Biochemist: The cysteine-rich CPCC domain-containing protein from Holdemanella poses a mixed chemical problem: one site combines acidic side chains, a glycine-rich loop and exposed hydrophobic groups. The binder is an antibody Fv, numbered sequentially along each chain.

Target: MCPVCGKYRFTGCGSFDICKFCGWEDDDLMEDNPDYSGGANDLSLNDFRKEYQKKIQENPNYKWIIEVDKKRK

Starting Fv: VH: QVQLVQSGAEVKKPGASVKVSCKASGYTFTHYAINWVRQAPGQGLEWMGLINPYSGFTNYAQKLQGRVTMTTDTSTSTAYMELRSLRSDDTAVYYCARQNEGGAFDYWGQGTLVTVSS VL: DIQMTQSPSSLSASVGDRVTITCKASQNINDRLGWYQQKPGKAPKRLIYSASTLDSGVPSRFSGSGSGTEFTLTISNLQPEDFATYYCQQYIVKPWTFGQGTKLEIK

The predicted pose of the binder on its target:
Amino acid sequence: MCPVCGKYRFTGCGSFDICKFCGWEDDDLMEDNPDYSGGANDLSLNDFRKEYQKKIQENPNYKWIIEVDKKRK
Amino acid sequence: QVQLVQSGAEVKKPGASVKVSCKASGYTFTHYAINWVRQAPGQGLEWMGLINPYSGFTNYAQKLQGRVTMTTDTSTSTAYMELRSLRSDDTAVYYCARQNEGGAFDYWGQGTLVTVSS
Amino acid sequence: DIQMTQSPSSLSASVGDRVTITCKASQNINDRLGWYQQKPGKAPKRLIYSASTLDSGVPSRFSGSGSGTEFTLTISNLQPEDFATYYCQQYIVKPWTFGQGTKLEIK
Repeated sequence: MCPVCGKYRFTGCGSFDICKFCGWEDDDLMEDNPDYSGGANDLSLNDFRKEYQKKIQENPNYKWIIEVDKKRK
Repeated sequence: QVQLVQSGAEVKKPGASVKVSCKASGYTFTHYAINWVRQAPGQGLEWMGLINPYSGFTNYAQKLQGRVTMTTDTSTSTAYMELRSLRSDDTAVYYCARQNEGGAFDYWGQGTLVTVSS
Repeated sequence: DIQMTQSPSSLSASVGDRVTITCKASQNINDRLGWYQQKPGKAPKRLIYSASTLDSGVPSRFSGSGSGTEFTLTISNLQPEDFATYYCQQYIVKPWTFGQGTKLEIK
């Protein structure tokens, strides 16, 4: 299960699947080390959890897969 | 500097097996998945599967139907791909690639030509 | 599986030209789209990840855009070394899938 949102079942531990609800990538090194920020996700697990909670608070129907990613700087 | 160096070209008969090696250097081997991608002559790229060297998790393309096994040896920073029950349409260049940014491949091996002919 | 369809399959252009290659996904892939360049006899080289982020060392004449299902790779001021085959690749859902390729030839 996705360790951020609990809504998505990955194909295995460390599968590198991306949760369609929150956008967390299943990197089990980062999941075993929740404050480590050097893995497949830009934020550590703990920081990603905080950012996800903010998004859900602002929009309870937030779903990462349908968000359009605009130009980044 | 990141480098992936693959084993040399192979010629096989139908029904045989091949095992291609991919030796990684210049980074922490267990931090990145290794993917295998093949390219038949004059054709595009086909993803074969991946292995996570941290957990040992593997995921294979369904069309390879249990004919493929991917392994790693973390003591030598080497990934392996074995393809069994070879057919003539398995003739291809086989690449290993380091996964970064989720499923994109930032570094590639030089490729290993596997020719299957009777 | 997510199908990736590139257009055109091939094109001819001159040094100095601007060319655009399109990649369409059969489902929403957000920005999980990479672009690769491959020259004959060589491994592919990643140019762009996350739809629009240039890899280190890639010339700024390469740019990527798009999200969702439609994506473009643009090469401005075409150079002799840019004549190659280009592939897009989705990495939202396994199996990771590639477009069929676009061969860019010198006119």

Structural biologist: Every structure and binding change here is computed, and none is confirmed by measurement. The starting Fv has no reliable docked position.

Biochemist: Does heavy-chain H31K+F57Y leave predicted binding intact?

Structural biologist: Yes, and it improves it, becoming the baseline. A defined complex appears. In CDR-H1, Lys31 hydrogen-bonds to target Tyr36 and the Gly38 backbone. In CDR-H2, Tyr57 lies against the target's glycine-rich loop and hydrogen-bonds to its Thr11, which phenylalanine's side chain cannot do. Either substitution could be responsible.

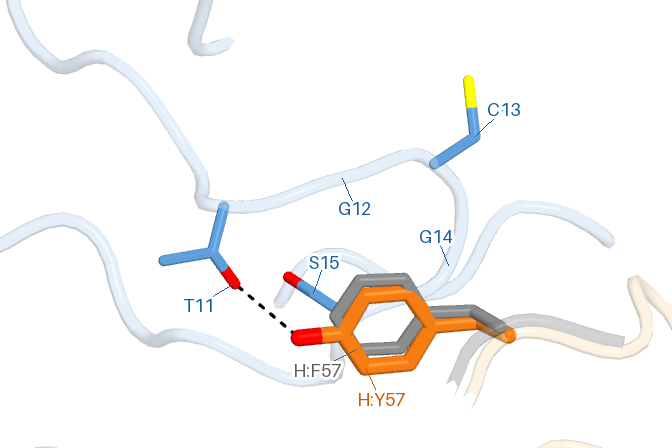
Heavy-chain F57Y beside target Thr11 to Ser15, with the old side chain gray, the new one orange and target residues blue. These views use one predicted model apiece and draw its polar contacts as dashes; the text follows the consensus of the predictions, so the two can differ.

Biochemist: Is heavy-chain Y57T + light-chain N30I predicted to bind better, worse or the same?

Structural biologist: Far worse, with no dependable complex. Threonine lacks the ring that covers the target loop. In CDR-L1, isoleucine replaces an asparagine that hydrogen-bonds to the backbone of target Trp64 and Ile65. Either loss might be decisive.

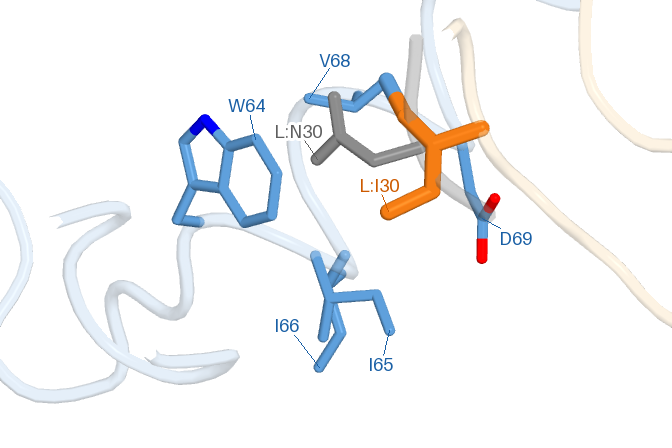
Light-chain N30I near target Trp64, Ile65 and Val68.

Biochemist: Would heavy-chain Y54R be expected to mature affinity?

Structural biologist: No, predicted affinity erodes sharply and the docking becomes uncertain. Tyr54 in CDR-H2 rests against target Asp28, Leu29 and Asp32, hydrogen-bonding to the last. Arginine looks suited to those acids, so the contacts offer no clear explanation.

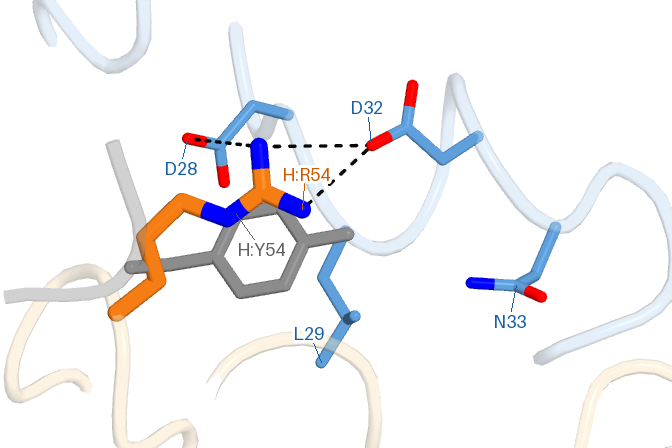
Heavy-chain Y54R near target Asp28, Leu29 and Asp32.

Biochemist: Does heavy-chain Y54R + light-chain N28S tighten or loosen the modelled complex?

Structural biologist: It loosens it greatly, leaving no reliable pose. Serine shortens a CDR-L1 side chain that touches target Ile65, but Y54R alone already fares badly, so N28S is hard to judge.

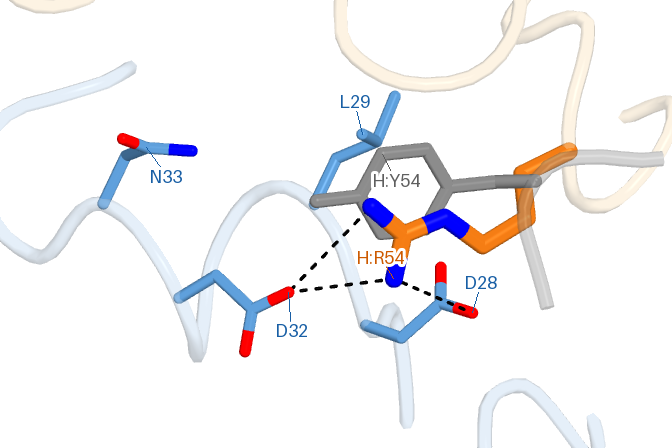
Heavy-chain Y54R, from the double mutant, beside target Asp28, Leu29 and Asp32.

Biochemist: Does predicted binding survive heavy-chain G102R + light-chain N30W?

Structural biologist: No, it is severely impaired, and the Fv cannot be placed confidently. Gly102 in CDR-H3 only grazes target Glu25, while light-chain Asn30 sits against target Trp64, Ile65 and Val68. Both replacements add bulk, so crowding at either is plausible.

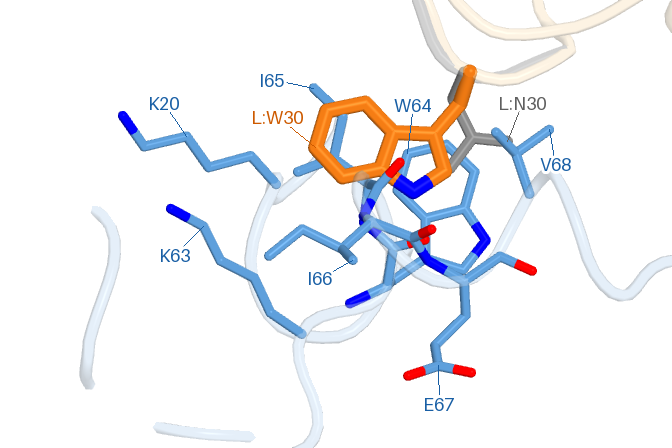
Light-chain N30W, overlaid on the earlier pose, near target Trp64, Ile65 and Val68.

Biochemist: How does light-chain N30S+R32M compare with the baseline in predicted binding?

Structural biologist: Far worse, without a settled complex. Serine may fall short of the backbone that Asn30 reaches. Methionine replaces CDR-L1's Arg32, which lies against target Ile18 and Trp64, and cannot offer arginine's cation–aromatic attraction. The two effects are inseparable here.

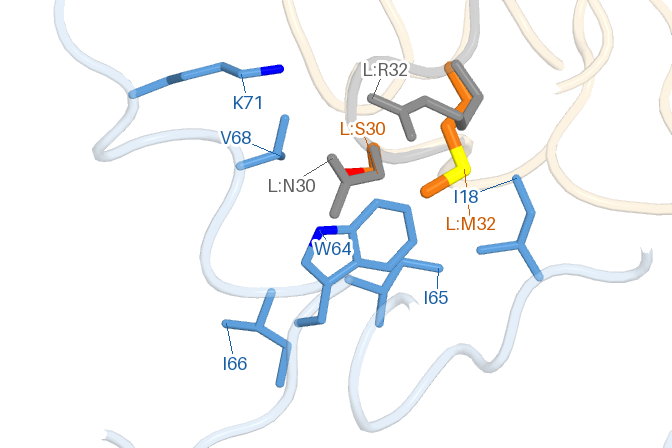
Light-chain N30S+R32M, overlaid on the earlier pose, near target Ile18, Trp64 and Ile65.

Biochemist: Is light-chain K94L predicted to be affinity-maturing?

Structural biologist: No, modelled affinity drops steeply and no convincing pose remains. Lys94 in CDR-L3 forms a salt bridge with target Asp17 and a hydrogen bond to the Ser15 backbone. Leucine's side chain can make neither, suggesting that this lysine is an anchor.

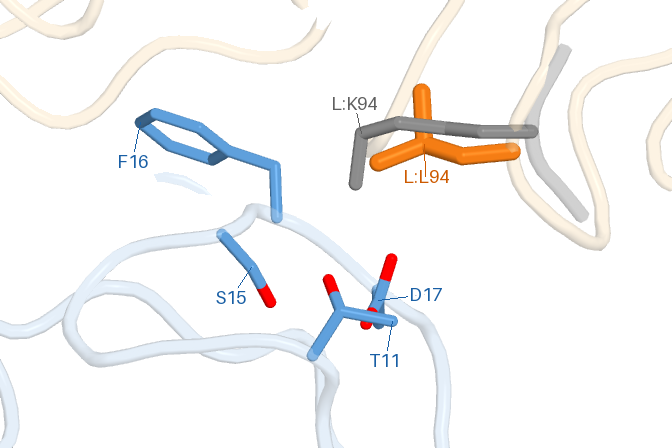
Light-chain K94L, overlaid on the earlier pose, near target Ser15, Phe16 and Asp17.

Biochemist: In the model, does heavy-chain E101K tighten or loosen the complex?

Structural biologist: It tightens it, and joins the baseline. Glu101 in CDR-H3 has no consistent partner, whereas lysine pairs with target Asp42. Reversing the charge probably suits this acidic surface.

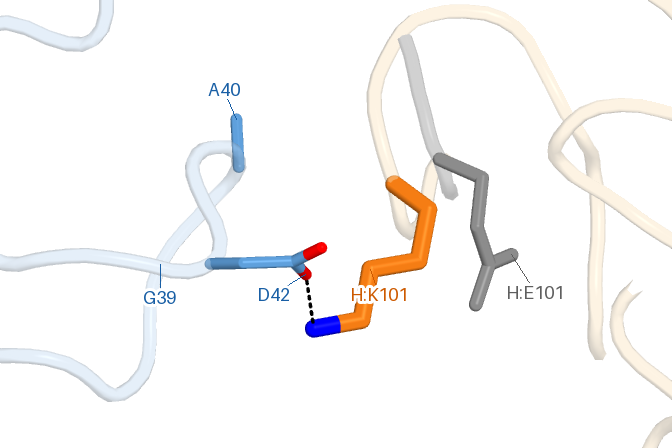
Heavy-chain E101K near target Gly39, Ala40 and Asp42.

Biochemist: Does heavy-chain Y54R+Q99Y preserve predicted binding?

Structural biologist: Yes, and it improves it, so both are kept. Arg54 now forms salt bridges with target Asp28 and Asp32 while retaining contact with Leu29. In CDR-H3, Tyr99 touches target Phe16 as glutamine does, and adds packing and a hydrogen bond with Glu25. Heavy-chain Lys101 gives up target Asp42 and meets Gly39. Arginine's changed fortunes may depend on Tyr99, Lys101 or both.

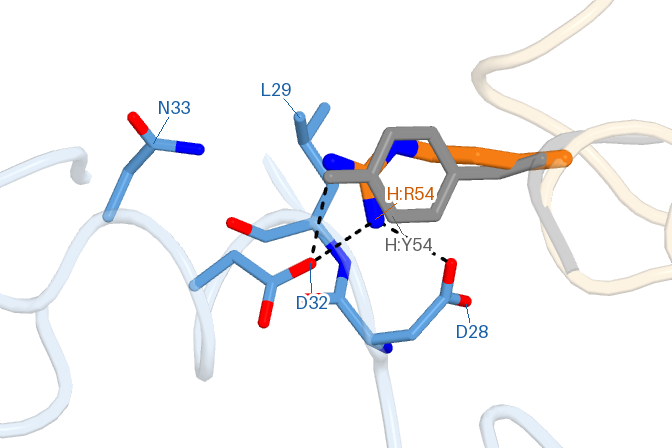
Heavy-chain Y54R facing target Asp28, Leu29 and Asp32.

Biochemist: Is heavy-chain Y57F+Y99E better, worse or the same for predicted binding?

Structural biologist: Worse. Phe57 still covers the target loop but loses the hydrogen bond to Thr11. Glu99 keeps contact with target Phe16 but puts negative charge beside Glu25. Both could hurt, and heavy-chain Lys101 regaining target Asp42 does not compensate.

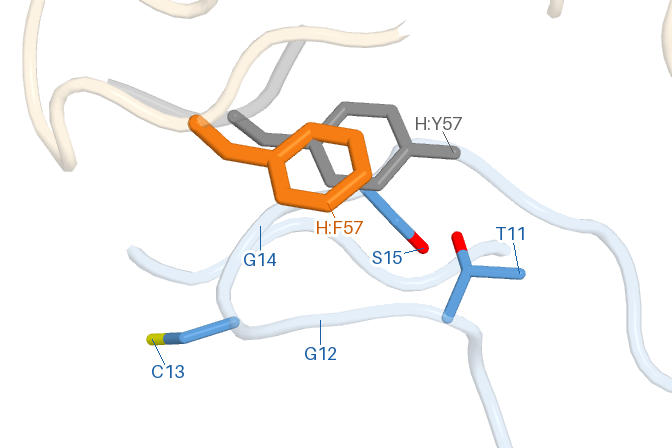
Heavy-chain Y57F against target Thr11 to Ser15.

Biochemist: Would heavy-chain K31H+R54Y count as affinity-maturing in the model?

Structural biologist: No, it erodes predicted affinity. His31 still touches target Leu29 but loses the hydrogen bond to Tyr36. Tyr54 hydrogen-bonds to target Asp32 but forfeits both salt bridges. Less positive charge near these acids is a plausible cause, though neither reversion is isolated.

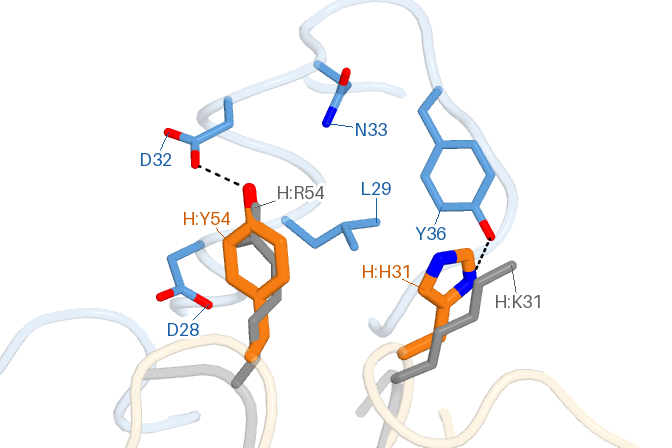
Heavy-chain R54Y and K31H near target Asp28, Leu29, Asp32 and Tyr36.

Biochemist: Does heavy-chain S55K + light-chain K94R make the computed complex tighter or looser?

Structural biologist: Looser. In CDR-H2, Lys55 gains a salt bridge with target Asp32 but loses serine's hydrogen bond to the Cys13 backbone. Light-chain Arg94 bonds to the backbone of target Ser15 and Phe16 but no longer pairs with Asp17. Geometry apparently matters as well as charge.

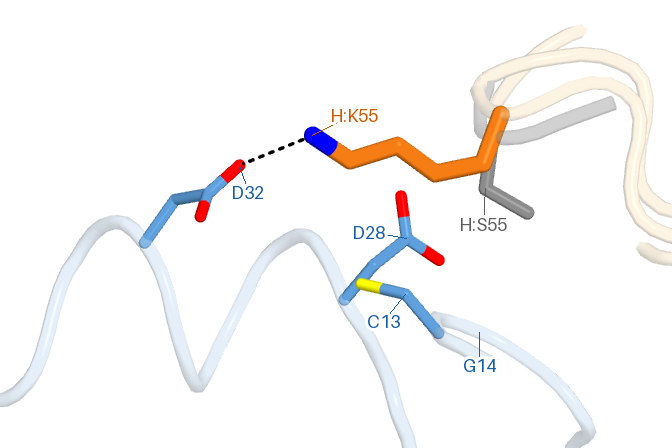
Heavy-chain S55K near target Cys13, Asp28 and Asp32.

Biochemist: Does light-chain N30R leave modelled binding intact?

Structural biologist: Yes, and it improves it, entering the baseline. Like asparagine, Arg30 touches target Trp64 and bonds to its backbone. It also reaches target Ile65 and engages Glu67 through a salt bridge and a backbone hydrogen bond. These gains seem to outweigh light-chain Asp31 approaching target Asp69.

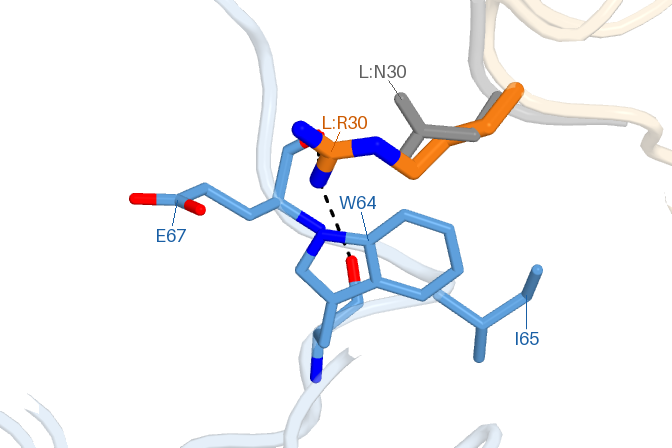
Light-chain N30R beside target Trp64, Ile65 and Glu67.

Biochemist: Is heavy-chain R54L predicted to be better, worse or the same?

Structural biologist: Worse. Leucine still touches target Asp28 and Leu29, but both salt bridges and the hydrogen bond to the Asp28 backbone disappear. Heavy-chain Lys31 also loses its bond to target Tyr36. Hydrophobic contact alone appears insufficient here.

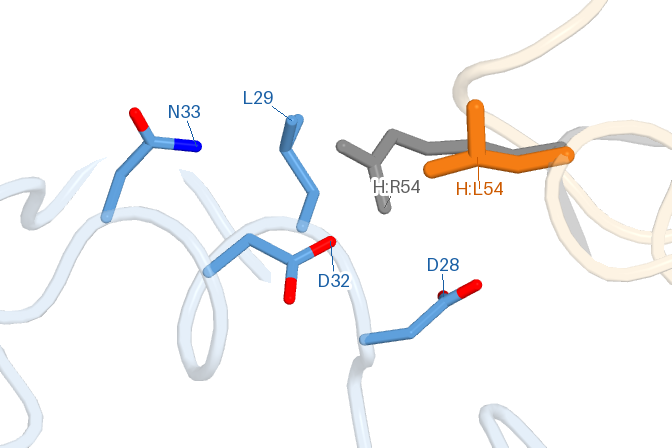
Heavy-chain R54L near target Asp28, Leu29 and Asp32.

Biochemist: Would light-chain W96Y be expected to mature affinity?

Structural biologist: No, predicted affinity stays about flat, so Trp96 remains. Either ring at this CDR-L3 position only brushes target Phe16. Light-chain Arg30 loses its salt bridge with target Glu67 without evident cost, which cautions against crediting that bridge alone.

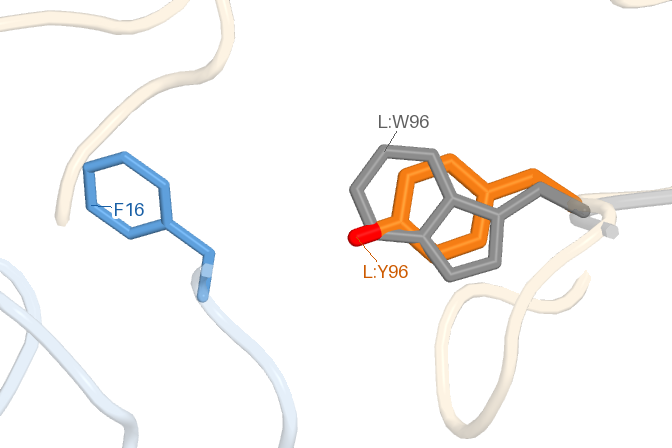
Light-chain W96Y near target Phe16.

Biochemist: Which design is best overall?

Structural biologist: The one with heavy-chain H31K+Y54R+F57Y+Q99Y+E101K and light-chain N30R. It is predicted to bind far better than the start, though confidence in its interface is only moderate.

Final Fv: VH: QVQLVQSGAEVKKPGASVKVSCKASGYTFTKYAINWVRQAPGQGLEWMGLINPRSGYTNYAQKLQGRVTMTTDTSTSTAYMELRSLRSDDTAVYYCARYNKGGAFDYWGQGTLVTVSS VL: DIQMTQSPSSLSASVGDRVTITCKASQNIRDRLGWYQQKPGKAPKRLIYSASTLDSGVPSRFSGSGSGTEFTLTISNLQPEDFATYYCQQYIVKPWTFGQGTKLEIK

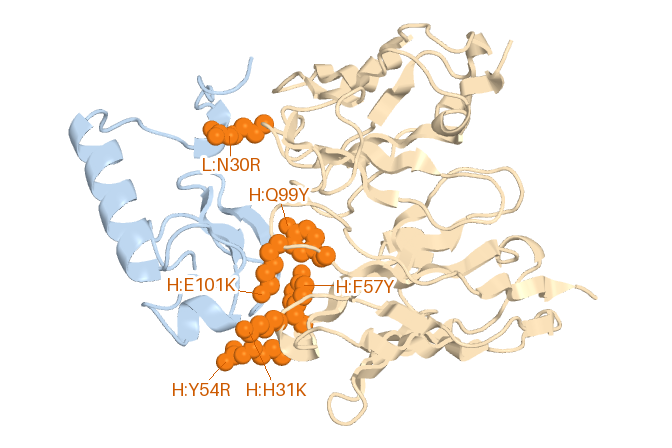
The whole final complex, with the target pale blue, the binder pale orange and side chains that differ from the start as orange spheres.

Biochemist: What does this target want from a binder?

Structural biologist: The predictions favor well-placed positive side chains. Single substitutions support light-chain Lys94 at target Asp17, light-chain Arg30 along target Trp64 to Glu67, and heavy-chain Lys101 near target Gly39 to Asp42. Heavy-chain Arg54 suits target Asp28 and Asp32, but only once CDR-H3 carries its substitutions.

On evidence from combined changes, they also favor tyrosines that both pack and hydrogen-bond: heavy-chain Tyr57 on the target's glycine-rich loop and Tyr99 at target Phe16 and Glu25. Heavy-chain Lys31 and Ser55 supply further hydrogen bonds, and light-chain Arg32 covers target Ile18 and Trp64.

They disfavor leucine at heavy-chain 54 or light-chain 94 and, less certainly, an acid facing target Glu25, bulk at heavy-chain 102, and positive charge gained at the expense of existing bonds.